# Reshaping a minibinder against a tRNA-binding protein

The starting design is a helical minibinder of 82 residues that lies against a surface made mostly of strands. Its target is a tRNA-binding protein from an Acidimicrobiaceae bacterium, or possibly one domain of it.

Target sequence: MSPTGKFHRIDPEGLPYHPESLQRKPDVGLSELLALDVRVGRVVSVEDNDGARDPAYAISVDFGPAIGLLVTSAKVRNYGVDQLLGRLVVGVINLGSRKIASVLSEFLILGALMPDGTVKLLGFDDAEVVPGMSIG

Starting binder: SMLEAKKKVKRIIAQYIRYARDQGKDSLAENFEKIKEKDSLDEIIRELEKLLKEDKENAYIVKVLAKYSKKILEYALEKEAQ

This is the structural model for those sequences.
């Protein structure tokens, strides 16, 4: 049987995402972190992702002029549209693409993974943060 | 339905108009406003593709809006074919 288990998923009702229950992951090298292309983006559009299994938004995000705009499906149902439009977010842009209903997911939005299956998005304290900046 | 798809695309275009204005791209915003007012989703997409060719500076924005609008149309057509 594969040791992946693969059932440590983002599930509702919190089992894998209660902090006191999460085991520390094995150590990795710095090179694994640096291989991820993690960028600041700004939300441009938010609409329901019709046909997604779980309630989700399809969002487009501006990652600056070198990368451009990317689209993803995100389970951020805990936010209203007005809270998301224009918001700075953090995304991983080099994981490849996945089709989710009518949307080709081109990046992974980052935040705190909540036990209820939602994501509490990262934010920035400073107005000098702009789309396309790298996260280190 | 096709009506729902058109309404969804127009909402997305309205959000791109706001984005363009916020970026100081008033000419792009004006072009999006004209395109948003077309009567059919097919015409909206054709005008977006035309703009993509004409506005090289903003092609990276227009391309995504056109591609997303086309996927919404394709999804609506699939649902109607059922």
């Amino acid at each position: 049987m594969s040791p992946t288990g693969k059932f440590h998923r983002i599930d509702p009702e919190g089992l894998p995402y209660h902090p006191e229950s999460l085991q520390r992951k094995p150590d990795v090298g710095l090179s694994e972190l640096l291989a991820l292309d993690v960028r600041v983006g700004r939300v441009v559009s938010v609409e329901d992702n019709d046909g997604a299994r779980d309630p989700a938004y399809a969002i487009s995000v501006d990652f600056g002029p070198a990368i451009g705009l990317l689209v993803t499906s995100a389970k951020v149902r805990n936010y209203g549209v007005d809270q998301l439009l224009g918001r700075l977010v953090v995304g991983v842009i080099n994981l490849g693409s996945r089709k989710i209903a009518s949307v080709l997911s081109e990046f992974l939005i980052l935040g705190a993974l909540m036990p209820d299956g939602t994501v509490k998005l990262l934010g920035f304290d400073d107005a000098e943060v702009v789309p396309g900046m790298s996260i280190g | 339905s096709m009506l729902e798809a058109k309404k969804k695309v127009k909402r997305i275009i309205a959000q791109y108009i706001r984005y363009a204005r916020d970026q100081g791209k008033d000419s792009l915003a004006e072009n999006f406003e004209k395109i948003k007012e077309k009567d059919s989703l097919d015409e909206i997409i054709r005008e977006l593709e035309k703009l993509l060719k004409e506005d090289k500076e903003n092609a990276y924005i227009v391309k995504v809006l056109a591609k997303y609008s086309k996927k919404i149309l394709e999804y609506a057509l699939e649902k109607e074919a059922q």

On binder helix 1, K8, R11 and I12 gather around target E47. Q15 hydrogen-bonds to the backbone of target V46, Y16 to target S60, and Y19 to target D62. On binder helix 4, Y60 and V64 rest against target L69, while Y75 meets target S102.

All structures and binding outcomes here come from computation, not experiment. Each mutant is built from and compared with the best design so far, called the reference. Residues belong to the binder unless marked as the target's.

## 1. Q15A/Y19H

Q15A/Y19H likely gives a far poorer binder than the starting design. No reliable pose emerges. Alanine cannot make the glutamine's hydrogen bond to target V46, and histidine may not reach target D62, so either substitution could be responsible.

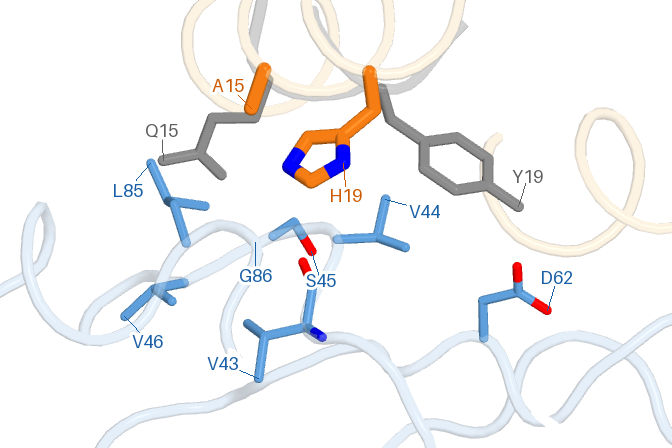
Q15A/Y19H overlaid on the reference pose near target V44, V46 and D62, with old side chains gray, new ones orange and target residues blue. In every panel, a dashed line is a polar contact in that particular model; some don't hold up in repeat predictions, and the text doesn't count them.

## 2. Q15L/I61T/K71L

With Q15L/I61T/K71L, predicted binding drops sharply. The binder cannot be placed with confidence. I61 and K71 only graze the target in the reference, so suspicion falls on position 15, where leucine offers similar bulk without a hydrogen-bonding amide.

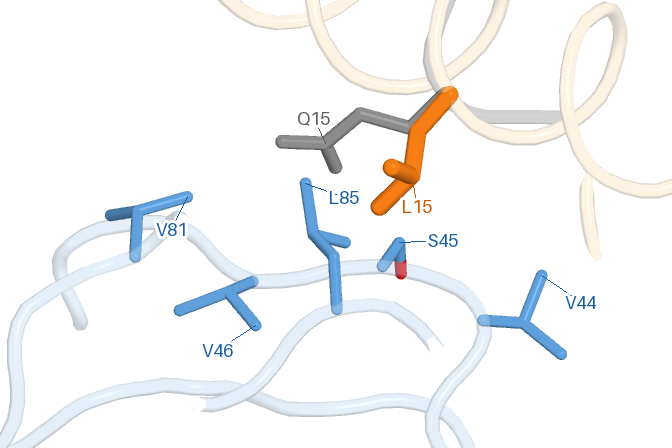
Q15L overlaid on the reference pose near target S45, V46 and L85.

## 3. Q15T/V64I

Q15T/V64I puts computed binding far below the reference. The pose is again uncertain. Threonine is polar but perhaps too short to reach the backbone of target V46, while isoleucine may crowd target L69.

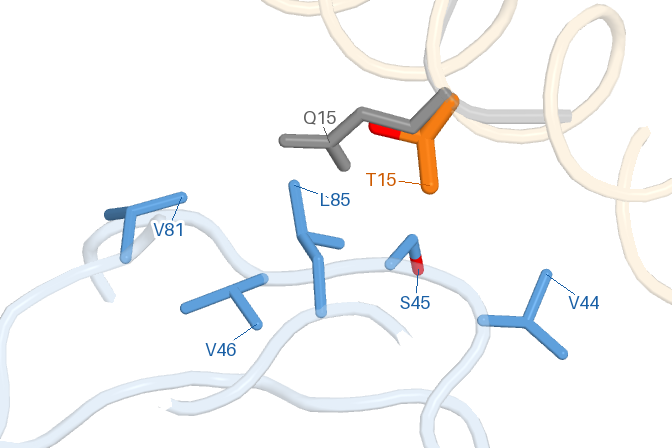
Q15T overlaid on the reference pose near target V44, S45 and V46.

## 4. L3E/K71H

According to the prediction, L3E/K71H makes the binder better at holding the target. Where K71 only brushes target S102, H71 settles against target L104. Y16 also gains packing with target S60, although Q15 leaves target L85. Position 3 makes no lasting contact in either form, so the histidine ring is the likelier, though unproven, cause. Both substitutions enter the reference.

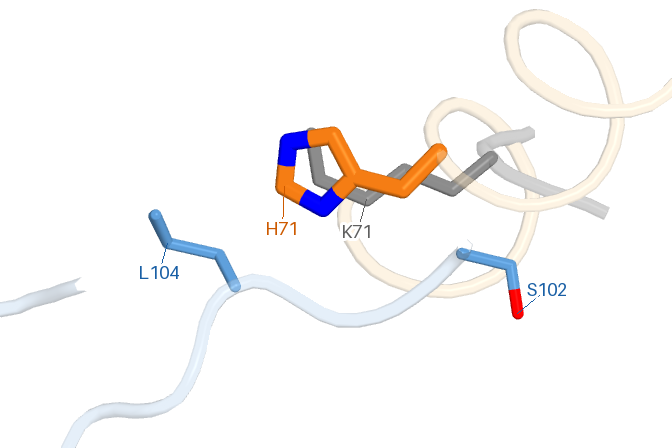
K71H beside target S102 and L104.

## 5. K8F/K67R/E74D

K8F/K67R/E74D is likely a much poorer binder than the reference. F8 still lies against target E47 but gives up the lysine's salt bridge to target D50 and hydrogen bond to the backbone of target D48. R67 keeps the salt bridge to target E106, and position 74 stays clear of the interface. An uncharged ring may suit the acidic patch poorly, though E78 also loses its salt bridge to target K99.

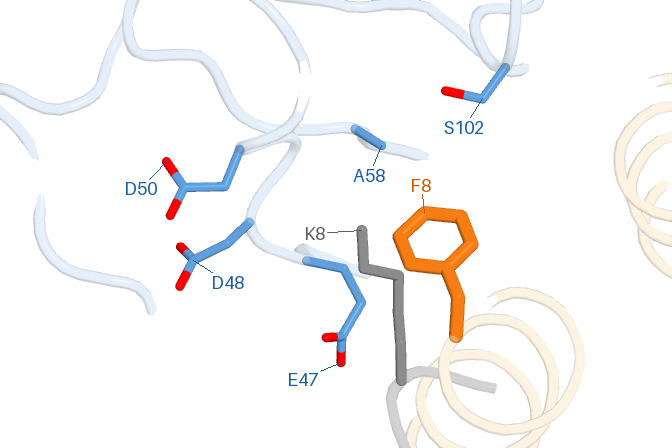
K8F beside target E47, D48 and D50.

## 6. K8N/R11K

Modelled binding falls steeply with K8N/R11K. Neither new residue holds a steady contact, the salt bridges to target D50 and E47 disappear, and the binder sits differently. Keeping a positive charge at position 11 is not enough here, which suggests that the original pair helps to orient helix 1.

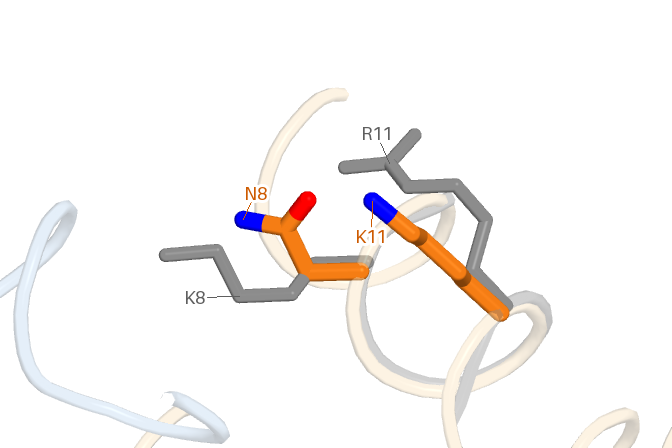
K8N/R11K with the old binder overlaid on the new pose and no target residue near enough to draw.

## 7. Y19I/I72Y

Y19I/I72Y leaves predicted binding below the reference. The binder shifts, bringing I19 to target V130 and Y72 to target L85. Isoleucine cannot make the tyrosine's hydrogen bond to target D62, which may release the original pose, but the added bulk at position 72 could also displace it.

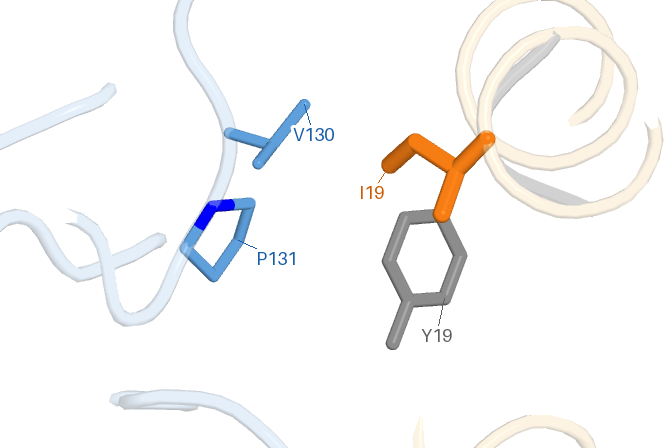
Y19I near target V130 and P131, with the old binder overlaid on the new pose.

## 8. R11W/Y75E

R11W/Y75E is predicted to make the binder much worse at holding the target. No dependable pose is found. Tryptophan removes the charge that pairs with target E47, and glutamate removes the ring lying on target A101 and S102. Their effects cannot be separated here.

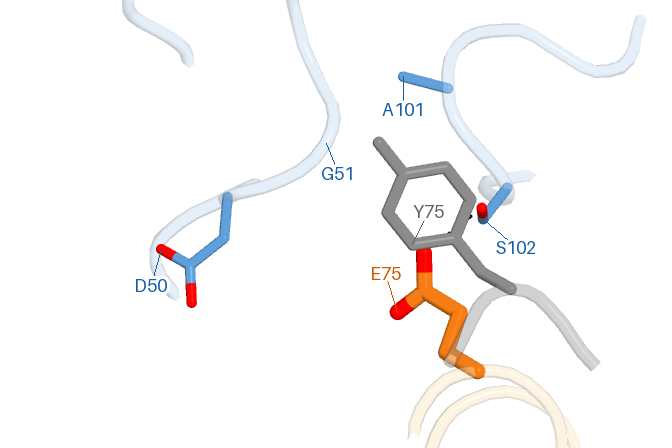
Y75E near target D50, A101 and S102.

## 9. K8R/I72L

K8R/I72L likely yields a poorer binder than the reference. L72 makes fuller contact with target S102, but R8 retains only the packing against target E47, without the polar links to target D48 and D50. The salt bridge from E78 to target K99 also goes. Conserving a charge need not conserve its interactions.

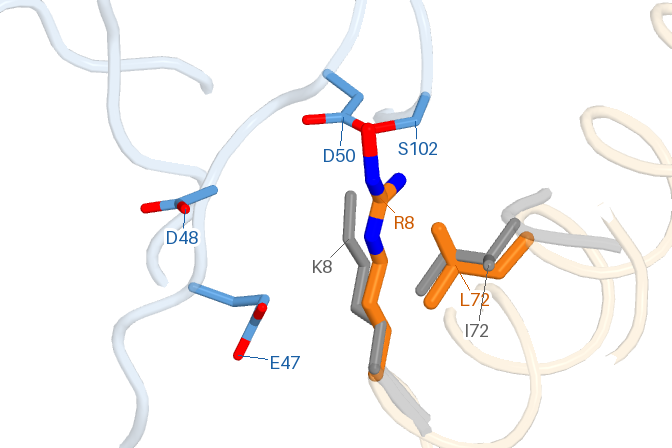
K8R/I72L with target E47, D48, D50 and S102.

## 10. Q15R/V64P/Y68Q

With Q15R/V64P/Y68Q, computed binding declines greatly. R15 trades the hydrogen bond to target V46 for a salt bridge to target E47, which K8 no longer lies against. Q68 gains a hydrogen bond to the backbone of target L104 but leaves target A58. P64 still touches target L69, though proline may distort helix 4. The new polar contacts apparently fail to offset the disruption.

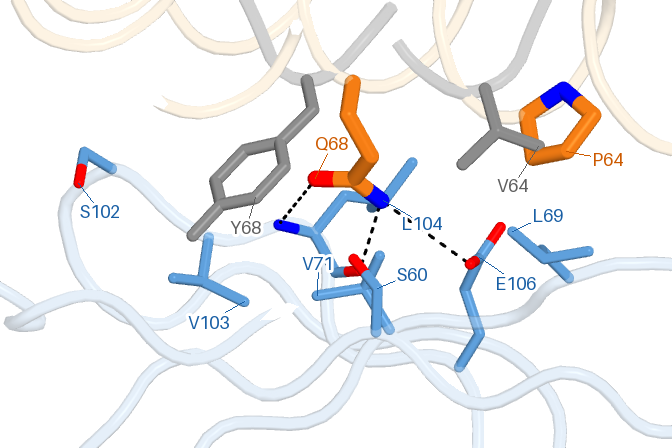
V64P/Y68Q with target L69, V71 and L104.

## 11. D26N/Y60D

D26N/Y60D lifts predicted binding above the reference. The ring of Y60 is gone from target L69, and neither new residue steadily touches the target. Q15 gains a hydrogen bond to target S45, while Y16 loses contact with target V44. These contacts do not clearly explain the gain. Both substitutions are carried forward.

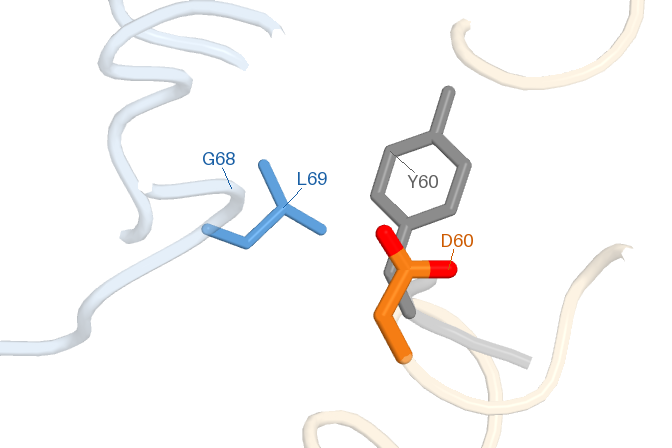
Y60D beside target G68 and L69.

## 12. D60Y/Y75E

According to the prediction, D60Y/Y75E leaves the binder far worse at holding the target. Y60 returns to target L69, but E75 merely skims target S102, where tyrosine covers both that residue and target A101. Q15 also loses its hydrogen bond to target S45. A plausible cost is that glutamate surrenders packing without finding a charged partner.

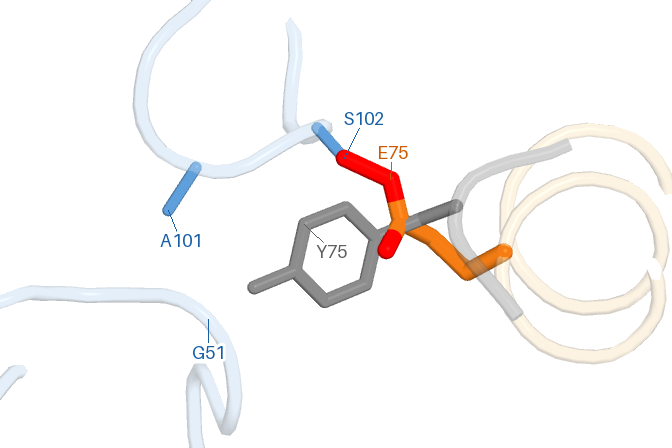
Y75E beside target G51, A101 and S102.

## 13. K7E/D60Y/Y75E

K7E/D60Y/Y75E is likely a far poorer binder than the reference. Adding K7E, which lies off the interface, does not rescue the previous mutant. Y60 touches target P65 and L69, and E75 now hydrogen-bonds to target S102, but it still has no salt bridge.

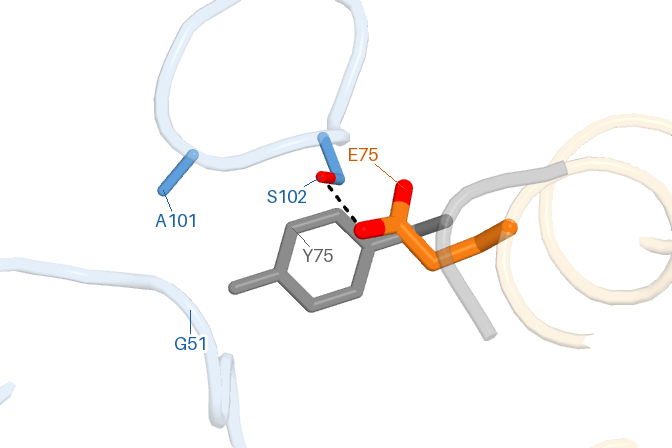
Y75E with target G51, A101 and S102 nearby.

## 14. Y16F/I72M/E74Y

Predicted binding goes down sharply with Y16F/I72M/E74Y. The model finds no convincing pose. Positions 72 and 74 are peripheral in the reference, whereas Y16 hydrogen-bonds to target S60. Loss of its hydroxyl is a reasonable explanation, though not one tested alone.

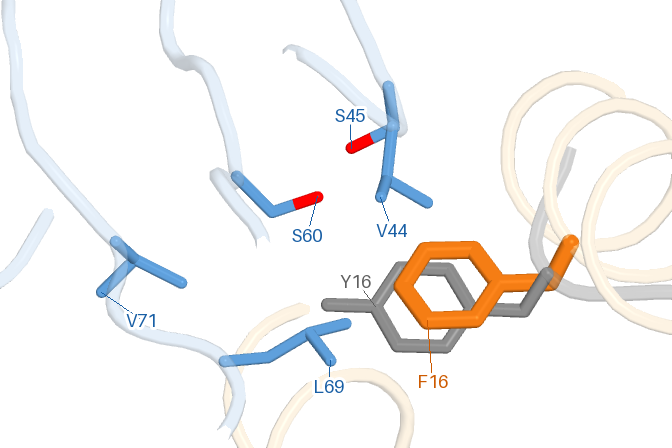
Y16F among target V44, S45, S60 and L69.

## 15. K8E/V64L

K8E/V64L takes modelled binding far below the reference. The placement is unreliable. Glutamate would face like charges at target E47 and D50, and leucine may be too large beside target L69.

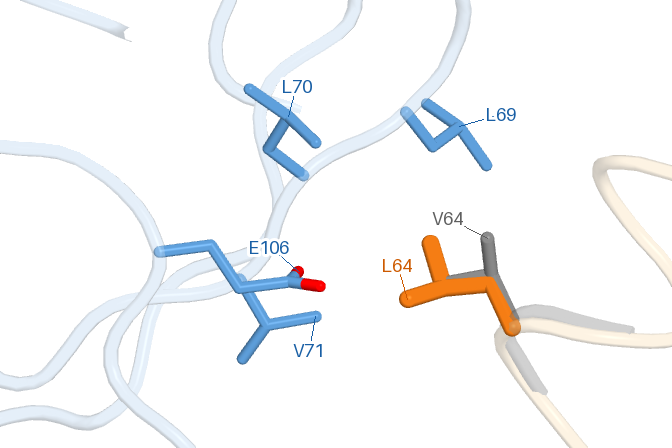
V64L overlaid on the reference pose near target L69, L70 and V71.

## 16. V64A/K67R/Y68F

V64A/K67R/Y68F is expected to make the binder worse at holding the target. Each position keeps its partners: A64 touches target L69, R67 pairs with target E106, and F68 rests on target A58 and V71. The contacts leave this decline unexplained.

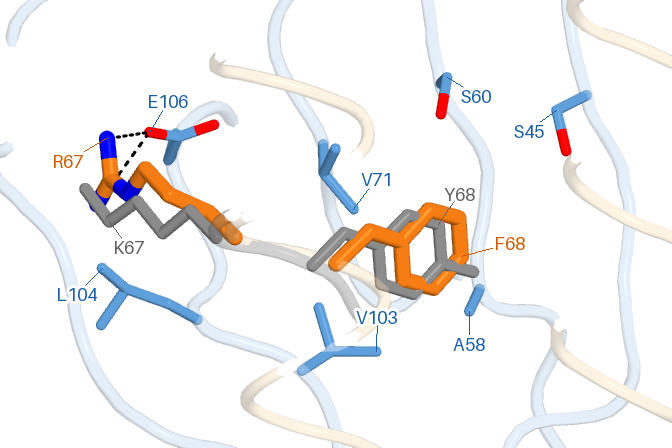
K67R/Y68F with target A58, V71 and E106.

## 17. D60Y/V64G/Y75E

D60Y/V64G/Y75E likely gives a better binder than the reference. G64 hardly touches target L69, but Y60 now spreads across target G64, P65, G68 and L69. E75 forms a salt bridge with target K99 and a hydrogen bond with target S102. The gain comes even though K8 loses its links to target D48 and D50.

This mutant differs from mutant 12 only by V64G, so glycine is what turns a large predicted loss into a gain. Although glycine usually destabilizes a helix, removing the valine side chain may let helix 4 settle where both Y60 and E75 find partners. All three substitutions enter the reference.

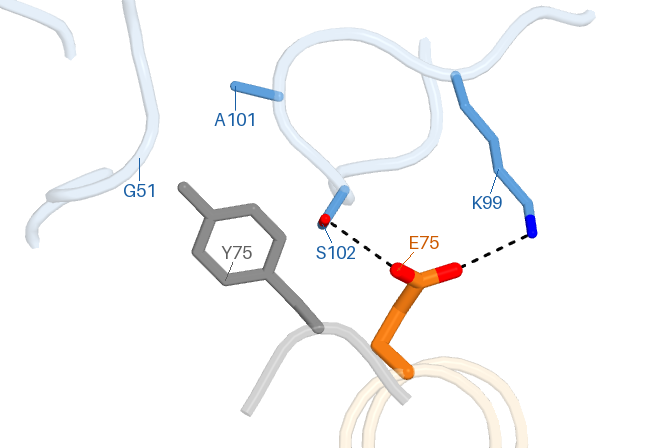
Y75E with target K99, A101 and S102.

## 18. I12M/Y16Q

With I12M/Y16Q, computed binding falls a long way. M12 preserves the contact with target E47. Q16, however, keeps only target V44, losing the tyrosine's contacts with target S45, S60 and L69, hydrogen bond included. Together with mutant 14, this suggests that position 16 needs both ring and hydroxyl.

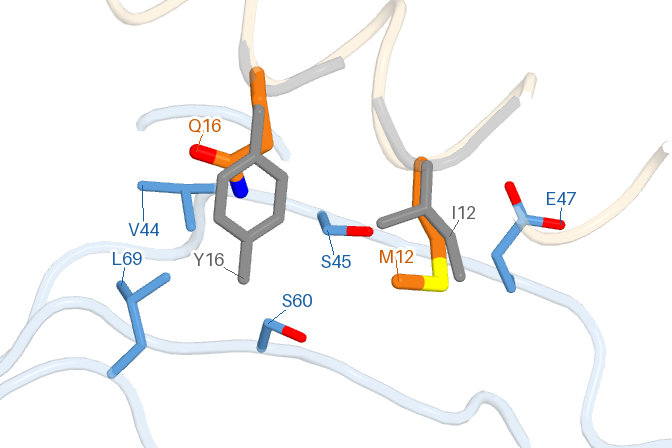
I12M/Y16Q with target V44, E47, S60 and L69.

## 19. Y60W/E75T/K79T

Y60W/E75T/K79T leaves predicted binding about level with the reference. W60 covers the same loop and also reaches target D62. T75 stays against target S102 without the glutamate's polar links, T79 makes no steady contact, and K8 regains its salt bridge to target D50. Gains and losses may cancel, and the reference is unchanged.

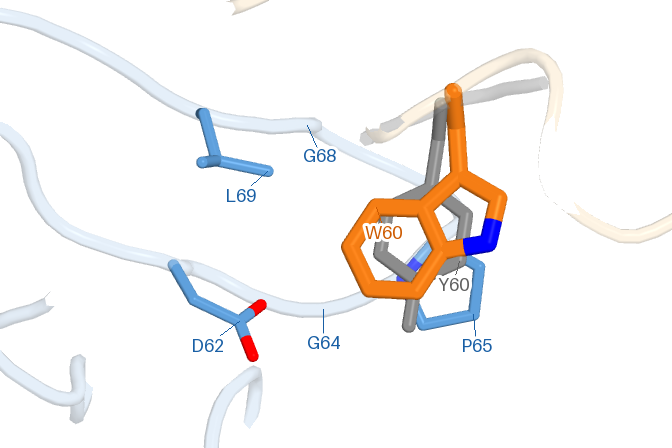
Y60W with target D62, G64, P65, G68 and L69.

## The final design and what the target favors

Mutant 17 is the best design overall and is predicted to bind far better than the start. It carries L3E/D26N/V64G/K71H/Y75E, with position 60 restored to tyrosine.

Final binder: SMEEAKKKVKRIIAQYIRYARDQGKNSLAENFEKIKEKDSLDEIIRELEKLLKEDKENAYIVKGLAKYSKHILEEALEKEAQ

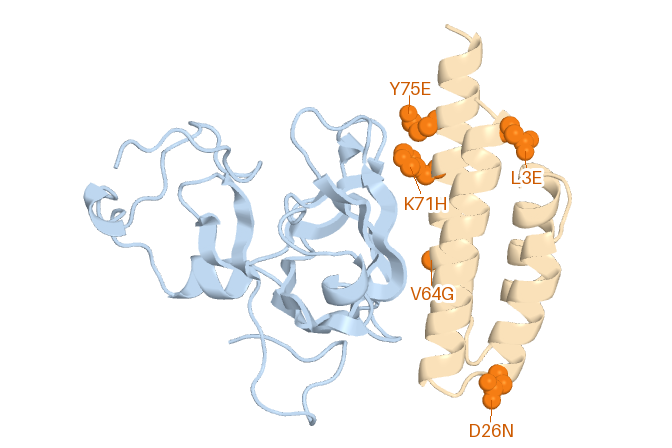
The final complex, with the target pale blue, the binder pale orange and side chains that differ from the start shown as orange spheres.

On helix 1, the predictions favor the original contact residues: positively charged K8 and R11 with hydrophobic I12 around target E47, the amide of Q15 at the backbone of target V46, and tyrosines at 16 and 19 that combine packing with hydrogen bonds to target S60 and D62. Every mutant that alters this face fares worse in the predictions, although each carries more than one substitution.

Helix 4 allows more change. The predictions favor an aromatic residue at 60 against the loop around target P65, together with glycine at 64. Farther along, K67 pairs with target E106, Y68 lies on target V71, H71 rests against target V103 and L104, and acidic E75 and E78 meet target K99. Threonine at 75 is tolerated in the company of W60 and T79.

The predictions argue against removing the positive charges facing the acidic patch, stripping the hydrogen-bonding groups from positions 15, 16 and 19, or placing proline or a larger side chain at 64. They also caution against judging a substitution out of context: among these mutants, glutamate at 75 is favored only when glycine occupies 64.